The starting design was a 113-residue nanobody set against the small subunit of acetolactate synthase from Bacteroidota, possibly a single domain of that protein.

Target sequence: MKEKRFKLSVFTENMPGMLSRITIIFTRRKINIESLNVSESEVKGISRFKIVVHTSEEQIIKITKQLEKQVDVLKANYYSESDMLLQGLEGTKFSKNTIN

Starting nanobody: QVQLQESGGGLVQPGGSLRLSCAASGTGARIVIAGWYRQAPGKERELVASIIVKGDTDYAESVEGRFTISRDNVKNTLYLQMNSLKPEDTAMYYCRDELTESWGQGTQVTVSS

A model of the two together, with the target as the first chain:
Amino acid sequence: MKEKRFKLSVFTENMPGMLSRITIIFTRRKINIESLNVSESEVKGISRFKIVVHTSEEQIIKITKQLEKQVDVLKANYYSESDMLLQGLEGTKFSKNTIN
Amino acid sequence: QVQLQESGGGLVQPGGSLRLSCAASGTGARIVIAGWYRQAPGKERELVASIIVKGDTDYAESVEGRFTISRDNVKNTLYLQMNSLKPEDTAMYYCRDELTESWGQGTQVTVSS
Repeated sequence: MKEKRFKLSVFTENMPGMLSRITIIFTRRKINIESLNVSESEVKGISRFKIVVHTSEEQIIKITKQLEKQVDVLKANYYSESDMLLQGLEGTKFSKNTIN
Repeated sequence: QVQLQESGGGLVQPGGSLRLSCAASGTGARIVIAGWYRQAPGKERELVASIIVKGDTDYAESVEGRFTISRDNVKNTLYLQMNSLKPEDTAMYYCRDELTESWGQGTQVTVSS
């Protein structure tokens, strides 16, 4: 089974309990979250979750679909490691927006 | 998959007006949450105006009262009406679809005598 590093970018409305509702999707699948960063997006009222995991592409597709079915989740995008390099989504940029 | 194309930039005198357009195309192109950003030479890109799902708008303090963001859902186009332009507004202006994290190529706005 081939596992790869993926980055998910999940946009939500600012609602209580969103962190728990998002992370349980990974916990129930026994997928370890390598890193998680939560910040307000530049657009007011919208949160962005940046989640790095190692899993199969089959699993990331299922996770993305499940995330988009959650109430108050607006969009879930996933990128492979090569996509992150091509689109300029750099892991180091996210290190300065740590979770409090 | 979303492609954004800005237009409407140009050279204008202080006090003048410009209207920027951002046309979205491609599979699943529907502008719902979007913003206009600008980058002046030697400066970081900054958010100037944004619109969200419910149609609420937000503006940087430096442009509030002068700039108006709007959206045409039929044409799938984002607009920025820029009035009372100042030399400090000189920059490359970009639109962004926040949900797909897509950028346009930019359109130059130059405010000079």

Residues are numbered sequentially along each chain, with no antibody numbering scheme. All structures and outcomes described here were computed, and none was measured in an experiment.

The nanobody sat across a loop and neighbouring strands of the target. Its I33 (CDR1), S50 and I52 (CDR2) and E98 (CDR3) gathered around the target's loop residue V43. Framework residues Y37 and L47 rested against target E42, while D58 in CDR2 formed a salt bridge with target K44. Further along CDR3, L99 and E101 lay on the strands, around target F11.

## Mutant 1: E98D

The edit E98D shortened the CDR3 glutamate that lay against target V43. The mutant came out behind the starting design in the prediction and was dropped. It could not be placed reliably on the target. Aspartate holds its charge closer to the backbone and offers less hydrocarbon, which probably suited a valine neighbour poorly.

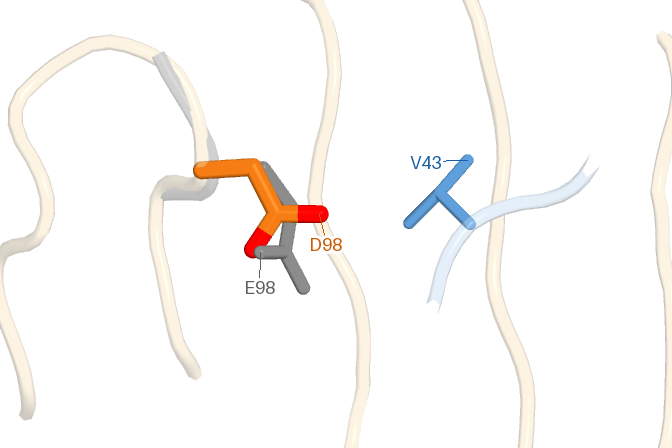
E98D laid onto the earlier pose near target V43, with the old side chain gray, the new one orange and target residues blue. Each close-up shows one of several predicted models, with close polar atoms joined by dashes; some don't hold up in repeat predictions, and the text doesn't count them.

## Mutant 2: E98V

E98V replaced the same glutamate beside target V43 with a small, branched hydrocarbon. This was a predicted gain, and the mutant became the running best. In a shifted pose, V98 kept the contact with V43 and also reached target F11. A compact nonpolar group probably fitted between these hydrophobic residues better than a carboxylate, which is costly to take out of water.

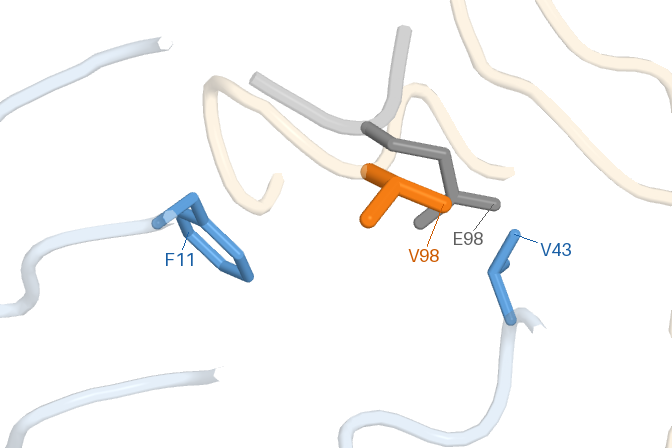
E98V with target F11 and V43.

## Mutant 3: L99P

In CDR3, L99 leaned on target F11, L74 and K75, and its backbone hydrogen-bonded to target N77. The edit L99P left predicted binding about the same and was not kept. Proline, which has no backbone NH, retained F11 and K75 but lost L74 and the hydrogen bond. As the pose shifted, binder V98 left V43 and binder E101 left S9 and F11. Meanwhile binder V32 and I33 reached L74, and I33 also met F11, which may have offset the losses.

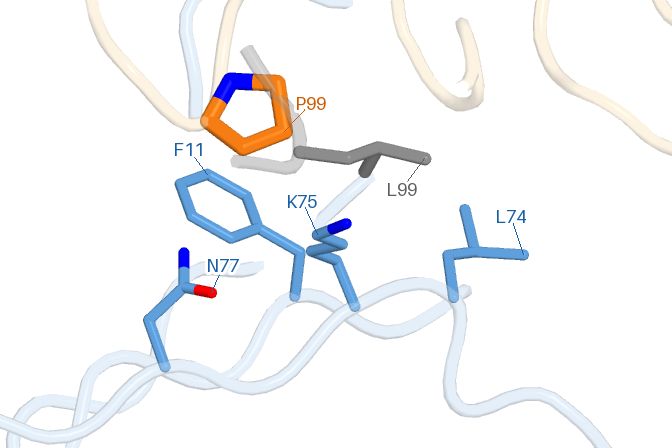
L99P with target F11, L74, K75 and N77.

## Mutant 4: L99E

L99E put an acid in place of the leucine that touched target F11, L74 and K75. The mutant was expected to be a weaker binder than the running best. It adopted a different pose, in which E99 touched F11, formed a salt bridge with K75 and hydrogen-bonded to N77. The salt bridge apparently did not repay the cost of bringing a charge onto a partly hydrophobic patch.

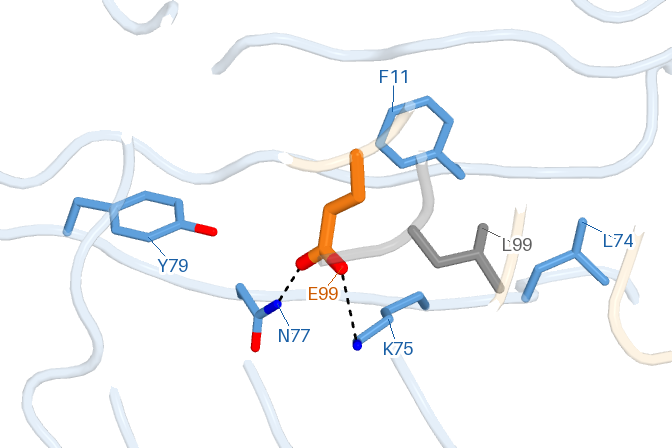
L99E with target F11, L74, K75, N77 and Y79.

## Mutant 5: T100F

The CDR3 residue T100 only grazed target K75, N77 and Y79, and T100F gave it an aromatic ring. The edit was expected to hurt and was discarded. No dependable pose emerged, so the cause was uncertain, but the ring may have been too bulky for this largely polar spot.

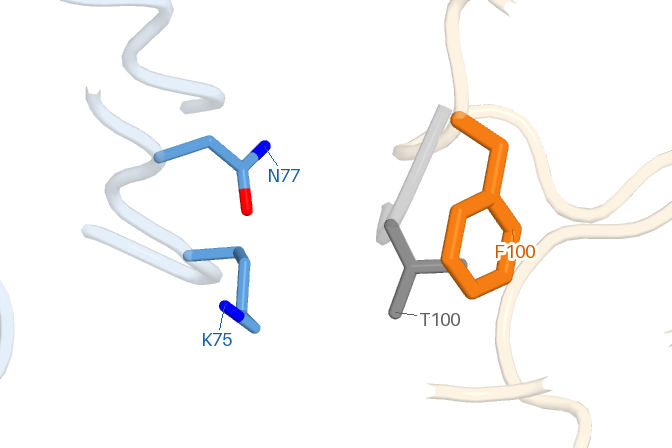
T100F laid onto the earlier pose, with target K75 and N77.

## Mutant 6: D56T

D56T removed a negative charge from a CDR2 position that had no lasting contact with the target. The prediction showed no real change, and the running best stood. Threonine found no partner either, as would be expected outside the interface.

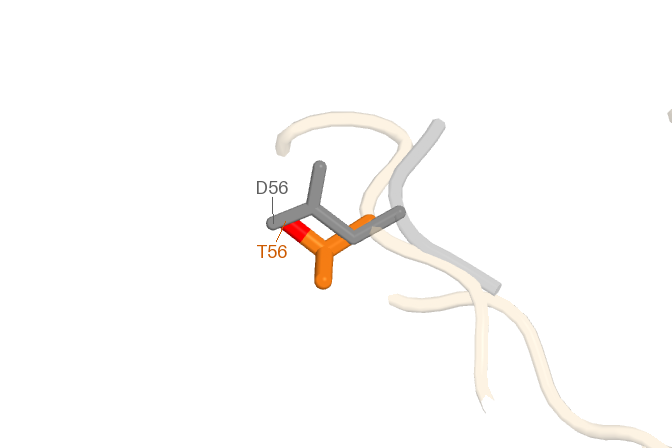
D56T, with no target residue close enough to be drawn.

## Mutant 7: L99Y and E101Y

This mutant combined L99Y and E101Y in CDR3. L99 had covered target F11, L74 and K75. In the running best, E101 hydrogen-bonded to target S9, N77 and Y79, lay against F11 and Y79, and formed a salt bridge with R48. Together the edits brought a large predicted loss, and neither was kept. The mutant had no trustworthy pose. Crowding by the rings and removal of the carboxylate were both plausible causes, but the effects of the two edits could not be separated.

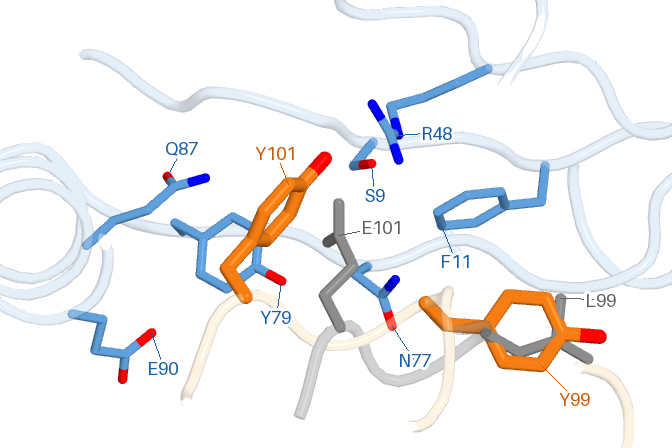
L99Y and E101Y laid onto the earlier pose, with target residues including S9, F11, R48, N77 and Y79.

## Mutant 8: I33L

I33L moved the branch point of the CDR1 side chain that touched target V43 and I46. The mutant finished roughly level with the running best in the prediction and was set aside. L33 held V43 but lost I46, while a shift in pose brought binder I52 back against V43. One hydrophobic contact seems to have been traded for another.

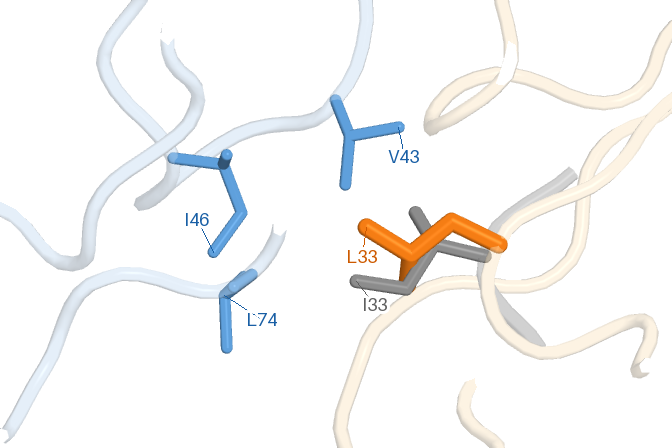
I33L with target V43, I46 and L74.

## Mutant 9: E101D

E101D shortened the glutamate that engaged target S9, F11, R48, N77 and Y79, while preserving its charge. The mutant was predicted to bind far worse, so the glutamate stayed. No reliable placement was found. Charge alone was evidently insufficient, and the carboxylate probably needed the full length of glutamate to reach its polar partners together.

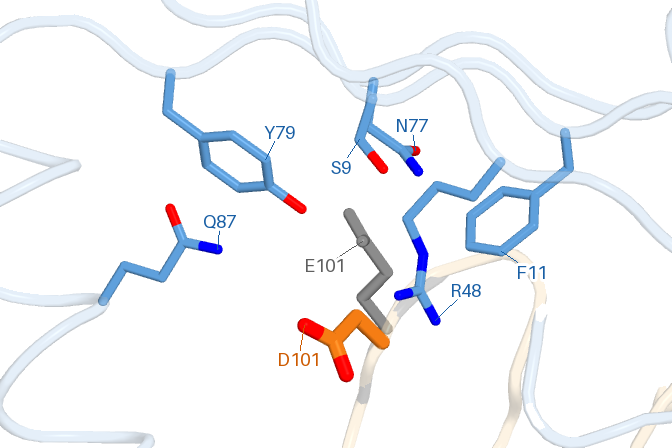
E101D laid onto the earlier pose, with target residues including S9, F11, R48, N77 and Y79.

## Mutant 10: L99A

L99A cut the leucine lying on target F11, L74 and K75 down to a methyl group. Predicted binding was essentially unchanged, and leucine was retained. A99 still touched F11 and K75 and kept the backbone hydrogen bond to N77. The pose shifted, bringing binder I33 onto F11 and L74 and binder S50 onto V43, while binder E101 lost S9, F11 and N77. As with proline, CDR1 appeared to cover the surface that leucine had vacated.

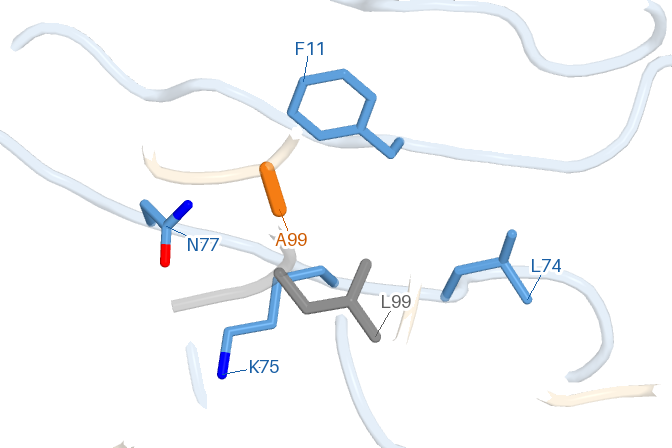
L99A with target F11, L74, K75 and N77.

## Mutant 11: T100N

T100N placed an amide where threonine had brushed target K75, N77 and Y79. The mutant came out ahead in the prediction and took over as the running best. N100 formed a hydrogen bond with K75. A short polar side chain had turned a glancing contact into a specific one, which was the likely source of the gain.

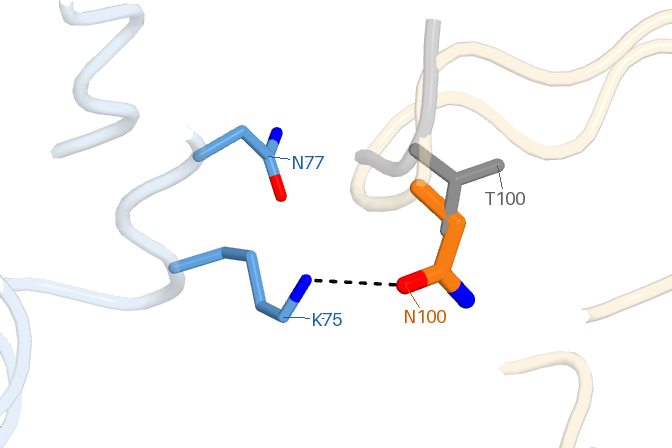
T100N with target K75 and N77.

## Mutant 12: D56E

D56E lengthened the CDR2 aspartate that stood clear of the target. The edit was expected neither to help nor to hurt and was not carried forward. Although the pose shifted, the longer acid still made no steady contact.

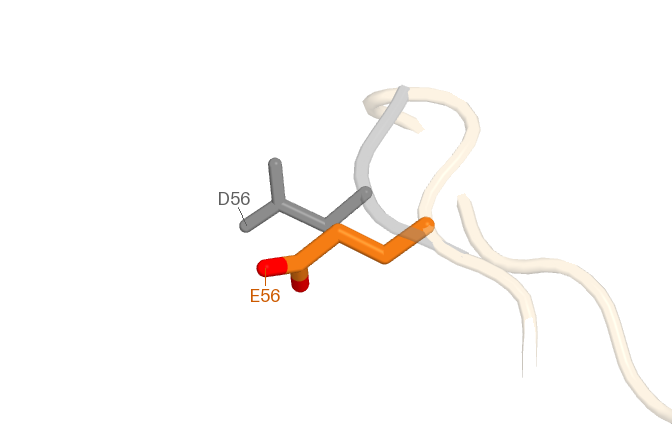
D56E, with no target residue near enough to appear.

## Mutant 13: I52S

I52S put a small polar residue in place of a CDR2 isoleucine that had no consistent target contact in the running best. The result was a near tie in the prediction, and the running best was unchanged. Serine also stayed out of steady contact, suggesting that hydrophobic bulk here contributed little.

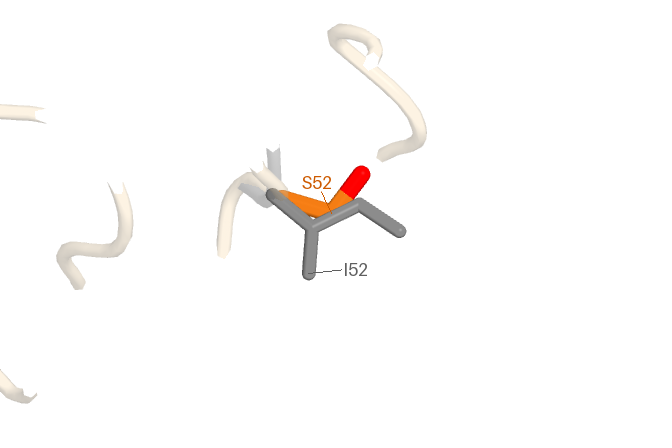
I52S, with no target residue within drawing range.

## Mutant 14: V98W

V98 now nestled against target F11, E42 and V43, and V98W greatly enlarged it. The mutant fell far behind in the prediction and was dropped. W98 touched E42 and V43 but no longer F11. In the shifted pose, binder Y37 came against E42, while binder R96 lost its salt bridge to that residue. The indole was probably too large for the space and disturbed the pairing next door.

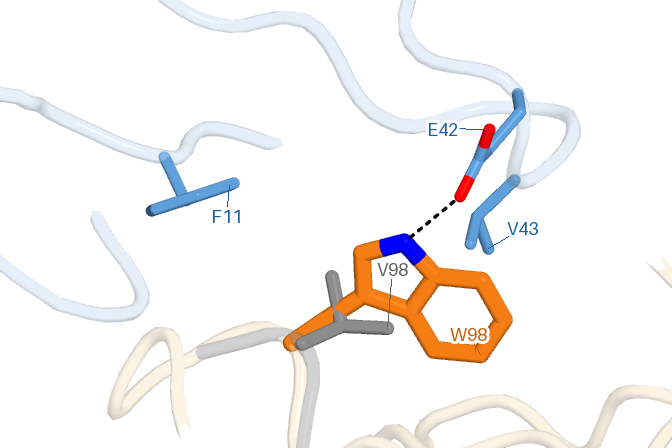
V98W with target F11, E42 and V43.

## Mutant 15: V98R

V98R introduced a long, positively charged side chain at the same site among target F11, E42 and V43. A much weaker binder was expected, and valine stayed. No convincing pose was obtained. Although E42 offered an opposite charge, arginine's size and polarity probably conflicted with F11 and V43, consistent with valine also faring better than either acid.

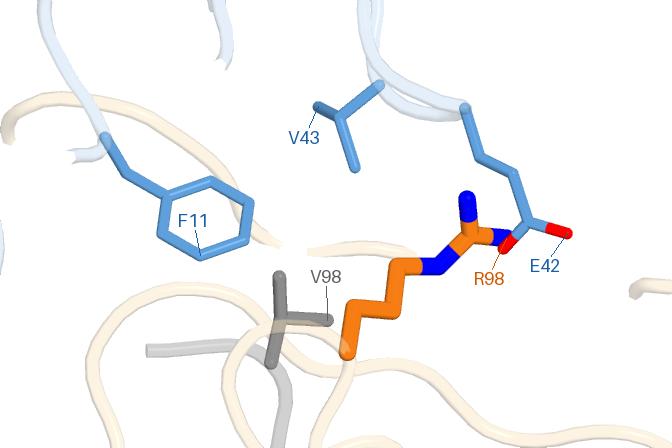
V98R with target F11, E42 and V43.

## Mutant 16: N100Q

N100Q added a methylene to the asparagine that hydrogen-bonded to target K75. The predicted loss was large, and the edit was discarded. The mutant could not be positioned with confidence. Because the amide group was unchanged, length was the likely problem, in keeping with the result for the larger phenylalanine.

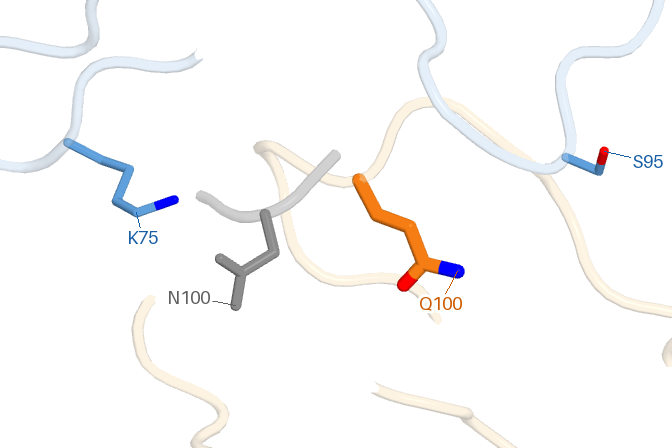
N100Q laid onto the earlier pose, with target K75 and S95.

## Mutant 17: I33A and I52S

I33A and I52S together trimmed two isoleucines: I33 in CDR1, which touched target V43 and I46, and I52 in CDR2, which had no steady contact. The mutant was predicted to bind better and became the running best. A33 only skimmed V43 and I46, and S52 lay at the edge of V43 and K44, so the contacts did not explain the gain. I52S alone had made little difference, but I33A was never tested alone, so the gain could have come from I33A or from the combination.

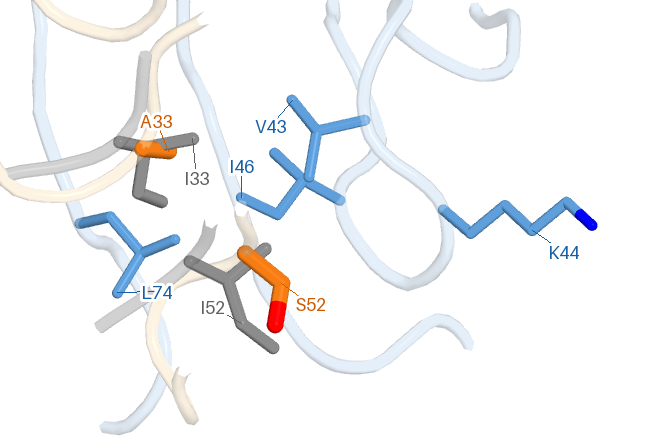
I33A and I52S with target V43, K44, I46 and L74.

## What the predictions favor

The best design overall was mutant 17, which carried I33A, I52S, E98V and T100N. It came out far ahead of the starting design in the prediction, although its modelled interface was only moderately confident.

Final nanobody: QVQLQESGGGLVQPGGSLRLSCAASGTGARIVAAGWYRQAPGKERELVASISVKGDTDYAESVEGRFTISRDNVKNTLYLQMNSLKPEDTAMYYCRDVLNESWGQGTQVTVSS

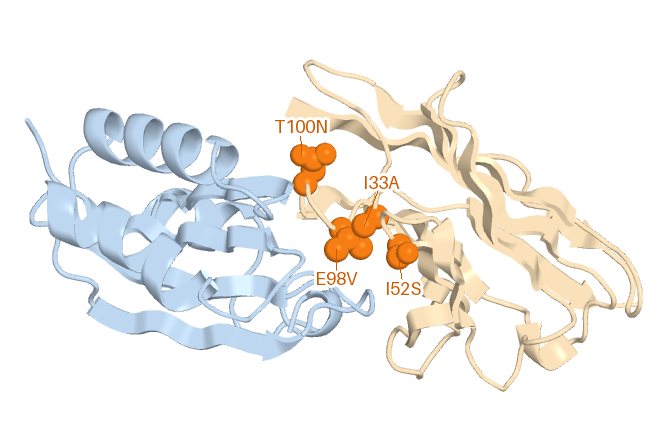
The final complex, with the target pale blue, the binder pale orange and the side chains that differ from the start as orange spheres.

CDR3 carried most of the interface. The predictions favored a compact hydrophobic residue at binder position 98, with valine against target E42 and V43. At 99, leucine covered target F11, L74 and K75, though alanine and proline did about as well. Position 100 did best with asparagine, a short amide that hydrogen-bonded to K75. Position 101 favored a full-length glutamate, reaching target S9, R48, N77 and Y79.

Around this core, binder Y37 hydrogen-bonded to target E42, binder R96 and D58 formed salt bridges with E42 and K44 respectively, and framework R45 and Y94 lay against target F94. None of these positions was edited, so their importance remained untested. Small residues at 33 and 52 were favored as a pair, and position 56 was indifferent to the edits tried.

The features to avoid, according to the predictions, were charge or great bulk at 98, an acid at 99, side chains larger than asparagine at 100, a shortened acid at 101, and tyrosines at 99 and 101 together.